Side-chain requirements of a minibinder against an ArsR-type protein

The target is a bacterial HTH arsR-type domain-containing protein: MNTDEYSSLFKCLSEPVRLRILFLLLDKGELCVCDIVDTLGLSQSVVSRHLAYLRNNSLLSTRRAGVWVYYKVIKVSPFIDKLLALFHQSGESSPSLQSDLKQFSTCANRDCS

The starting binder is an 87-residue minibinder: SEEEANRMLVLRGEATFLYVLQRQVRRGSGPVEFARAGRDAARDILRLFRRKGARDPEIIAGVVEAMGERVLEFLSPEEREEAAREL

Folding the sequences together gives this model.
Amino acid sequence: MNTDEYSSLFKCLSEPVRLRILFLLLDKGELCVCDIVDTLGLSQSVVSRHLAYLRNNSLLSTRRAGVWVYYKVIKVSPFIDKLLALFHQSGESSPSLQSDLKQFSTCANRDCS
Amino acid sequence: SEEEANRMLVLRGEATFLYVLQRQVRRGSGPVEFARAGRDAARDILRLFRRKGARDPEIIAGVVEAMGERVLEFLSPEEREEAAREL
């Protein structure tokens, strides 16, 4: 990775909303946009903008299954993969990141209504 | 760059559009409600692109058209006809 690539990566990781999105996806594997919005309790507009940012910087990709589109973290490079794995492991001790996992698990109805 | 800004708007619009459609599916919406939500979402996304000063009208029009085609992909021929009659 050159200096610009490192800079772009750390810029992606410098935003709390994007870290929350990444942590959910690292923990759950893949999620649809509705699940991310409902879990984080943020506006759809905010979440969509950050999903676009992460996708534009090649940290996320999508998989289509009919009407459902799932976001997932992609394998990029050994450095990025190890950094994100460490973030995921370290997040086990983060109350705020664990609260997001609890919110995801306690959604009795994943209906976006 | 202008290309990068346009790409960001396209990706953001797609995420918004997917949110709207997935919510309708989870609600169990009928074909008229589904088609209306898709059409309204496409309009709102186009308004957003215009407010952000998108400079390539062919790309913007192509994204909006593709959104409409995605709505049609999920309706049966009978459902498409029902939605067309009501809208």

The site spans helical target residues from V33 to D38 and Q44 to N56, together with a strand and loop segment from R64 to Y71. Binder helix 1 runs across these surfaces, and helix 3 sits beside target R64 and V67. Every structure and binding outcome here comes from computation, not from experiment. Mutations always refer to the binder, and each mutant is built on and compared with the current lead, initially the starting design.

The first mutant is M8E, at a helix 1 methionine lying against target A52, Y53 and N56. For M8E, predicted binding is higher, and it becomes the current lead. Glutamate keeps these neighbours, and binder E4 gains a backbone hydrogen bond with target N56. The nearby positive charge of target R49 may suit an acidic side chain.

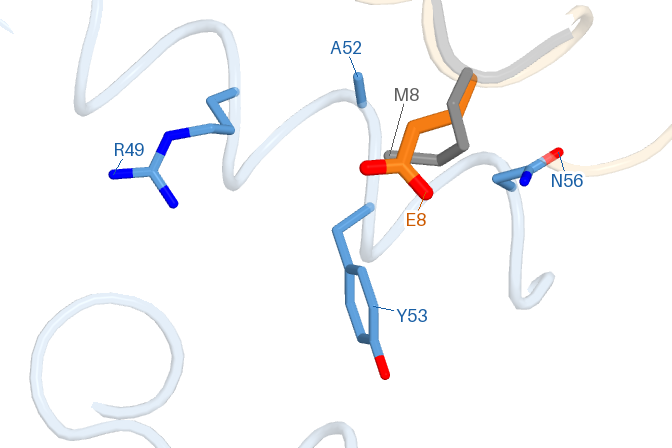
M8E beside target R49, A52, Y53 and N56, with the old side chain gray, the new one orange and target residues blue. Throughout, dashed lines are the polar contacts of just the one model drawn; some don't hold up in repeat predictions, and the text doesn't count them.

A15D and T16E replace an alanine resting on target S48 and a threonine grazing Q44 and S48. Predicted binding goes down sharply. D15 hydrogen bonds to target Y71 and E16 to S45, but binder Y19 loses target V33. Partly burying the carboxylates probably costs more than those bonds return.

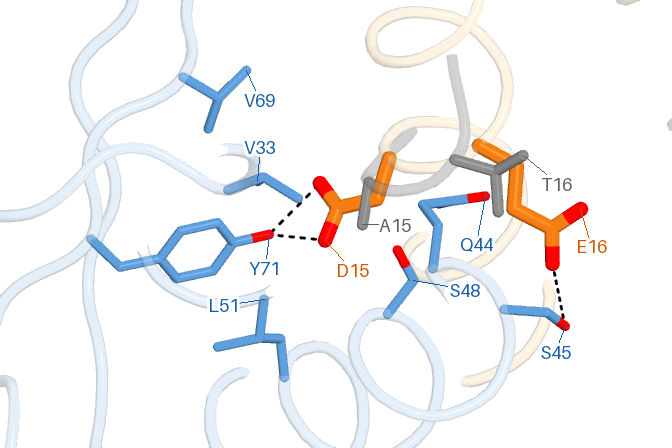
A15D and T16E near target Q44, S45, S48 and Y71.

L11A trims a leucine seated against target A52, R55 and N56, while E73D shortens the helix 3 glutamate paired with target R64. Introduced into the current lead, they produce a large loss in predicted binding. No reliable pose emerges, so lost packing and a shorter reach to R64 remain only candidate causes.

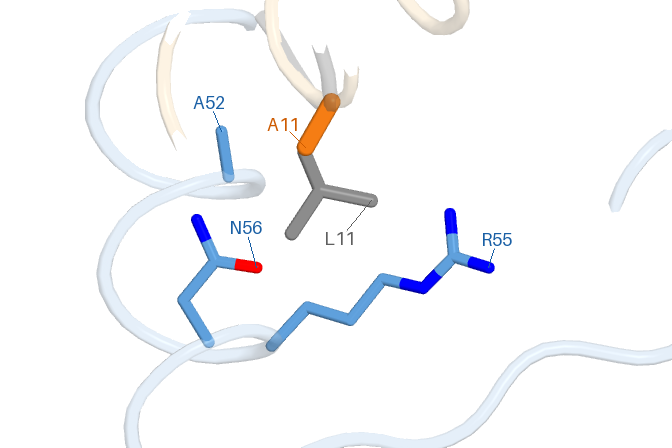
L11A beside target A52, R55 and N56.

E8M and L11W alter neighbours that share target A52 and N56, with E8 also touching Y53 and L11 touching R55. When they are modelled, the complex is strongly destabilized. W11 keeps the leucine's partners, but binder E4 loses its bond to target N56 and R7 its packing there. The indole may be too bulky, although reverting position 8 probably contributes.

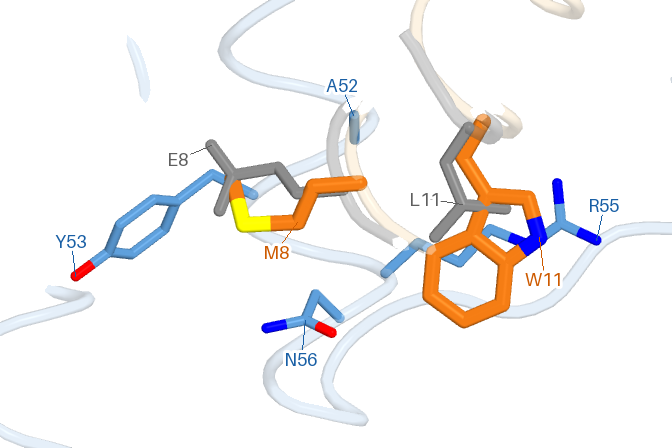
E8M and L11W beside target A52, Y53, R55 and N56.

E8L changes the same glutamate, and F74W enlarges a helix 3 ring lying on target V67. With both in place, the target is expected to find the binder an essentially unchanged partner. W74 still meets V67, while L8 retains only target N56. The bond from binder E4 disappears, so it is either dispensable or offset, perhaps by new contacts from binder R12 to target S45 and S48.

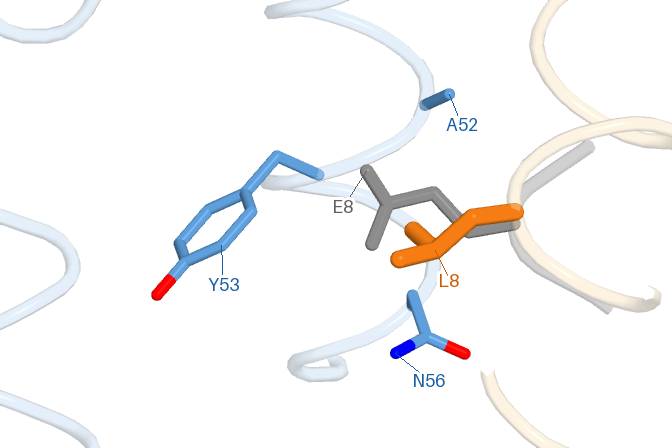
E8L beside target A52, Y53 and N56.

R12W and T16M replace an arginine pressed against target R49 and the threonine skimming Q44 and S48. For this pair, predicted binding is higher, and both are carried forward. W12 lies on target S48 and R49 and hydrogen bonds to the S45 backbone, while M16 covers Q44 and S45. Relief of charge repulsion and fuller packing are both plausible contributors.

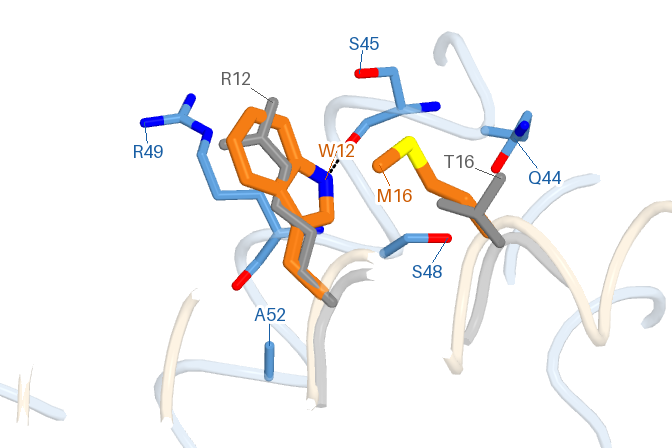
R12W and T16M near target Q44, S45, S48 and R49.

R7T removes an arginine that hydrogen bonds to target N56 near R55, and E8L replaces the glutamate on A52, Y53 and N56. Computed binding goes down. T7 scarcely reaches N56, L8 keeps only A52, and the binder E4 bond is lost. A looser hold on N56 seems to outweigh any relief of repulsion from R55.

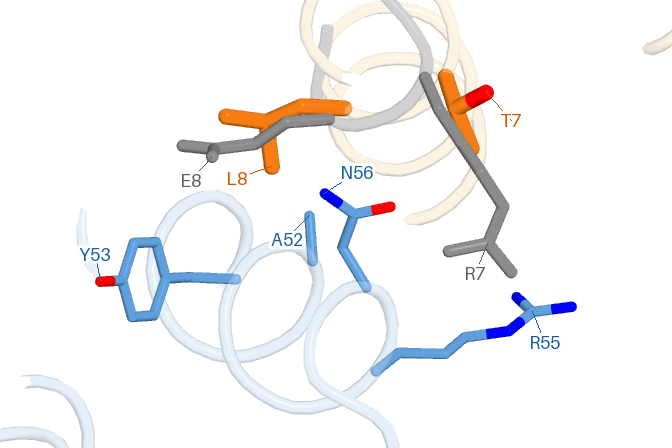
R7T and E8L near target A52, Y53, R55 and N56.

Further along helix 1, L18Y changes a leucine touching target V69, and Q22D a glutamine against C34 and W68. In the current lead, they produce a large predicted loss of binding, and the binder cannot be placed with confidence. Crowding by tyrosine and a poorly accommodated aspartate are both possible.

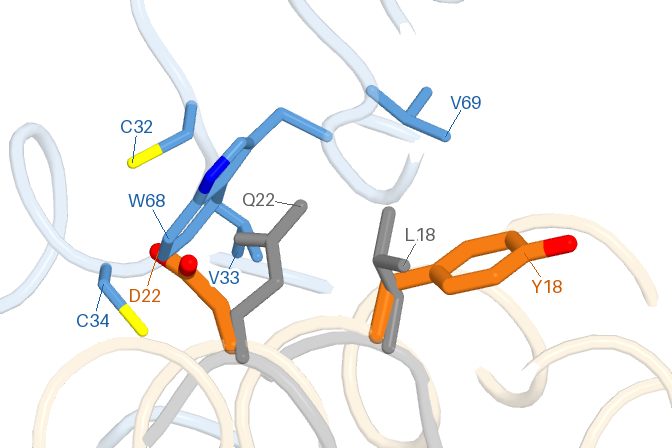
L18Y and Q22D laid onto the earlier pose, near target C34, W68 and V69.

E8Q neutralizes the glutamate beside target A52, Y53 and N56, and Q22F puts a ring where glutamine meets C34 and W68. The modelled complex is greatly destabilized. With no dependable pose to inspect, a poor fit for the ring cannot be separated from the loss of charge.

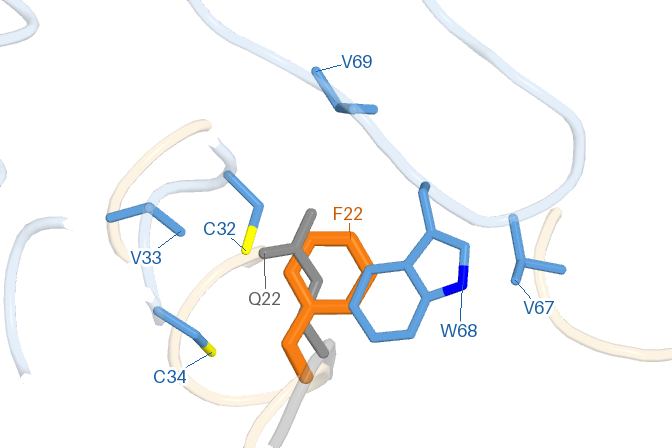
Q22F laid onto the earlier pose, near target C34, V67 and W68.

F74R exchanges the phenylalanine on target V67 for a flexible cation. The target is predicted to find this binder much the same partner. R74 only brushes V67, while binder R70 settles against target R64, suggesting that the ring is not essential.

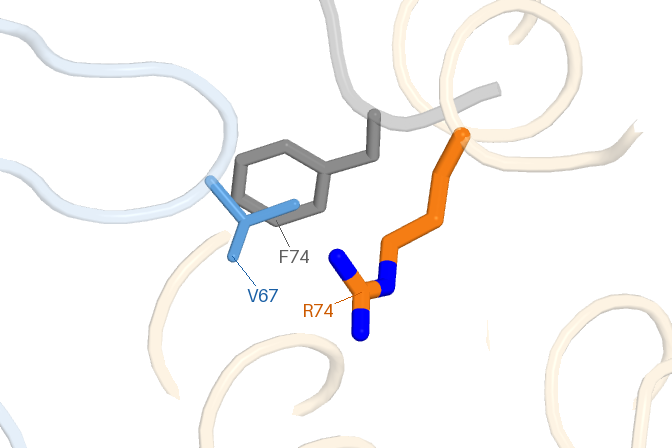
F74R beside target V67.

M16H replaces the methionine spanning target Q44 and S45. For M16H, predicted binding is far lower. Histidine hydrogen bonds to Q44 but no longer covers S45. A rigid polar ring may follow this surface less well than methionine, though the contacts hardly explain so large an effect.

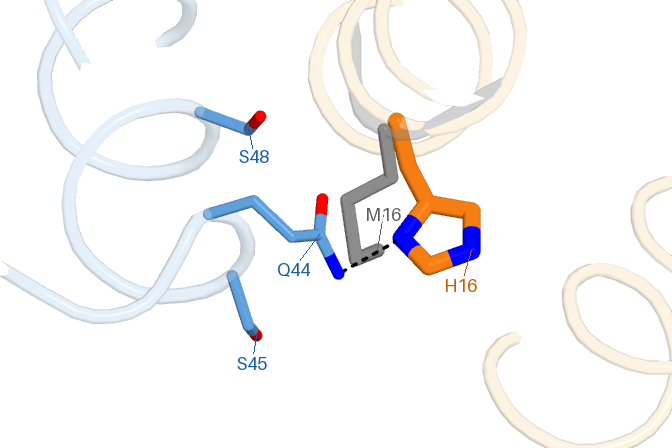
M16H beside target Q44, S45 and S48.

L18A shortens the leucine on target V69, and F74H changes the ring on V67. Predicted binding goes up markedly, and this mutant becomes the current lead. Both positions keep their partners, binder V25 and F34 now reach target V67, and binder R70 rests on target R64. The smaller residue 18 may let this target segment nestle closer, but neither mutation is tested alone.

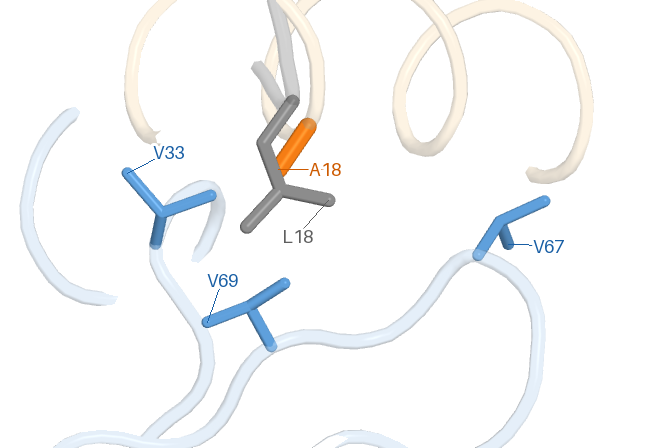
L18A near target V33, V67 and V69.

Q22E alters a glutamine now hydrogen bonded to the backbone of target C34 and V67, and E73K reverses the charge paired with R64. Together they produce no appreciable net change in predicted binding. E22 bonds to the backbone of target V33, C34 and V69, while K73 finds no lasting partner. Either the effects cancel or the salt bridge matters little.

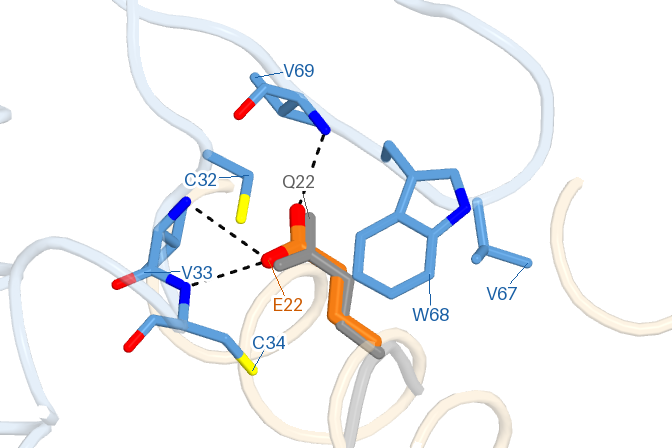
Q22E among target C32, V33, C34, V67, W68 and V69.

R23Y and R26Y replace arginines late in helix 1. The former just reaches target C34, and the latter forms salt bridges with D35 and D38 while lying on W68. The target is expected to find this binder a much looser partner. No trustworthy pose results, but lost charge pairing with the acidic patch is a likely cause.

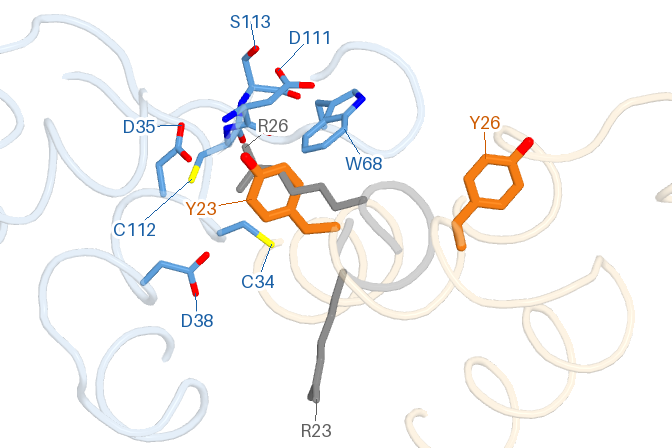
R23Y and R26Y laid onto the earlier pose, near target C34, D35, D38 and W68.

W12F removes the indole bonded to the target S45 backbone, and Q22S shortens the glutamine contacting C34, V67 and W68. When they are modelled, the complex is about as stable as before. F12 covers target S45, S48 and R49, S22 keeps only W68, and binder M16 loses its packing. Aromatic coverage at position 12 may suffice, perhaps helped by a new salt bridge from binder R23 to target D38.

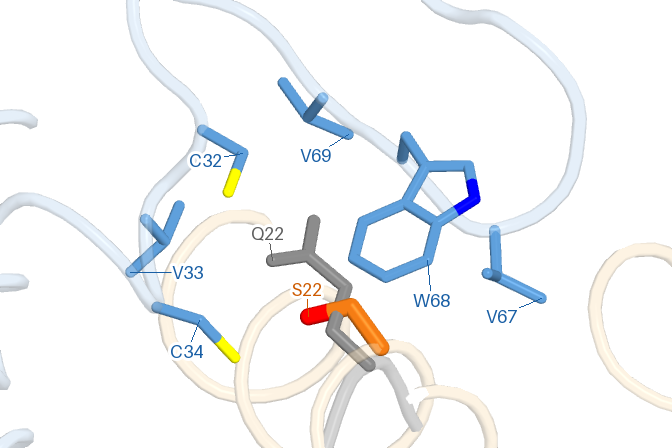
Q22S near target C34, V67, W68 and V69.

A15L enlarges the alanine on target S48, and Y19F takes the hydroxyl from a ring set among V33, C34, V37 and Q44. For these mutations, computed binding is far lower. F19 keeps those partners and L15 adds target L51 and Y71, but binder E14 loses its salt bridge to target R55, and A18 leaves target V69. Leucine may wedge the helix away, although the hydroxyl could also matter.

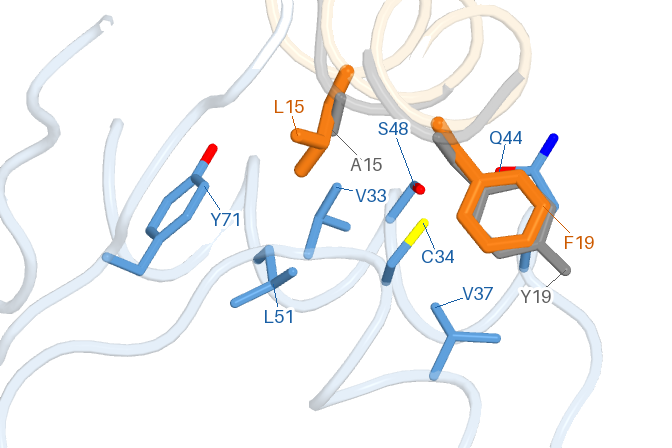
A15L and Y19F near target V33, V37, Q44, S48, L51 and Y71.

E14I removes the glutamate paired with target R55, and R70E reverses a helix 3 charge lying against target R64. Predicted binding goes down steeply, leaving the binder's placement uncertain. Since an acid should suit R64, the lost R55 salt bridge is the likelier cause, though it is not isolated.

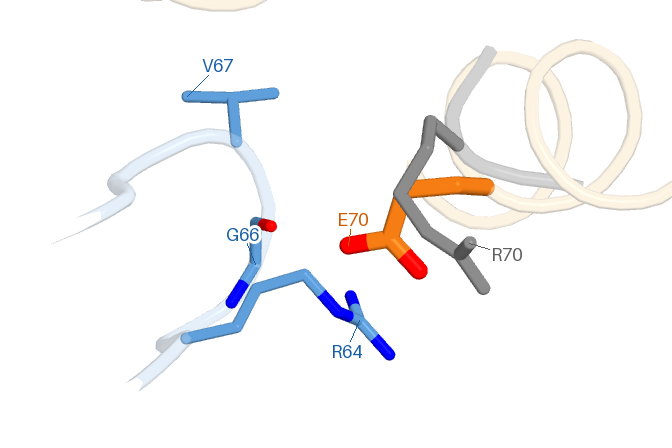
R70E laid onto the earlier pose, near target R64, G66 and V67.

The best design of the series carries M8E, R12W, T16M, L18A and F74H, and is predicted to bind far better than the start, with a confidently modelled interface: SEEEANRELVLWGEAMFAYVLQRQVRRGSGPVEFARAGRDAARDILRLFRRKGARDPEIIAGVVEAMGERVLEHLSPEEREEAAREL

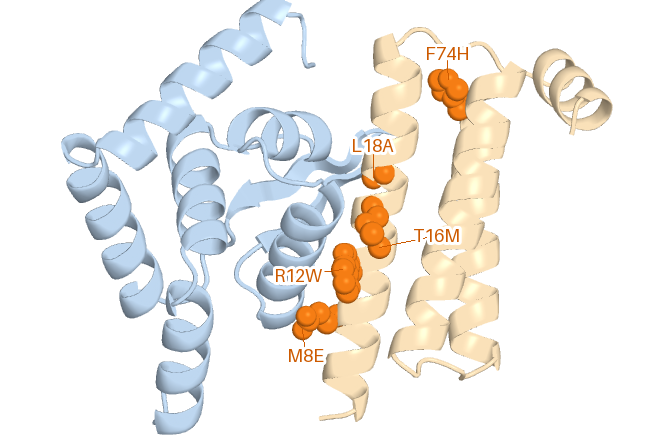
The final complex, with the target pale blue, the binder pale orange and side chains that differ from the start as orange spheres.

The predictions favor an interface carried by binder helix 1. Near its start, they favor R7, E8 and L11 around target N56. In the middle, they favor an aromatic residue at 12 over target S48 and R49, methionine at 16 beside Q44 and S45, and Y19 against V33, C34 and V37. Small side chains appear to suit binder positions 15 and 18, with L21 and V25 covering target V67. Complementary charges flank this core, binder E14 facing target R55 and binder R26 facing D35 and D38. Binder position 22 accepts glutamine, glutamate or serine in the combinations tried, and helix 3 seems permissive at 73 and especially 74.

The predictions disfavor histidine at 16. Less certainly, because these mutations come in pairs, they also disfavor much smaller or larger residues at 11, bulk or charge at 15, tyrosine at 18, aspartate or phenylalanine at 22, and removal of the charges at 14 and 26. Overall, they favor close fit and matched charge along helix 1 over simply adding hydrogen bonds.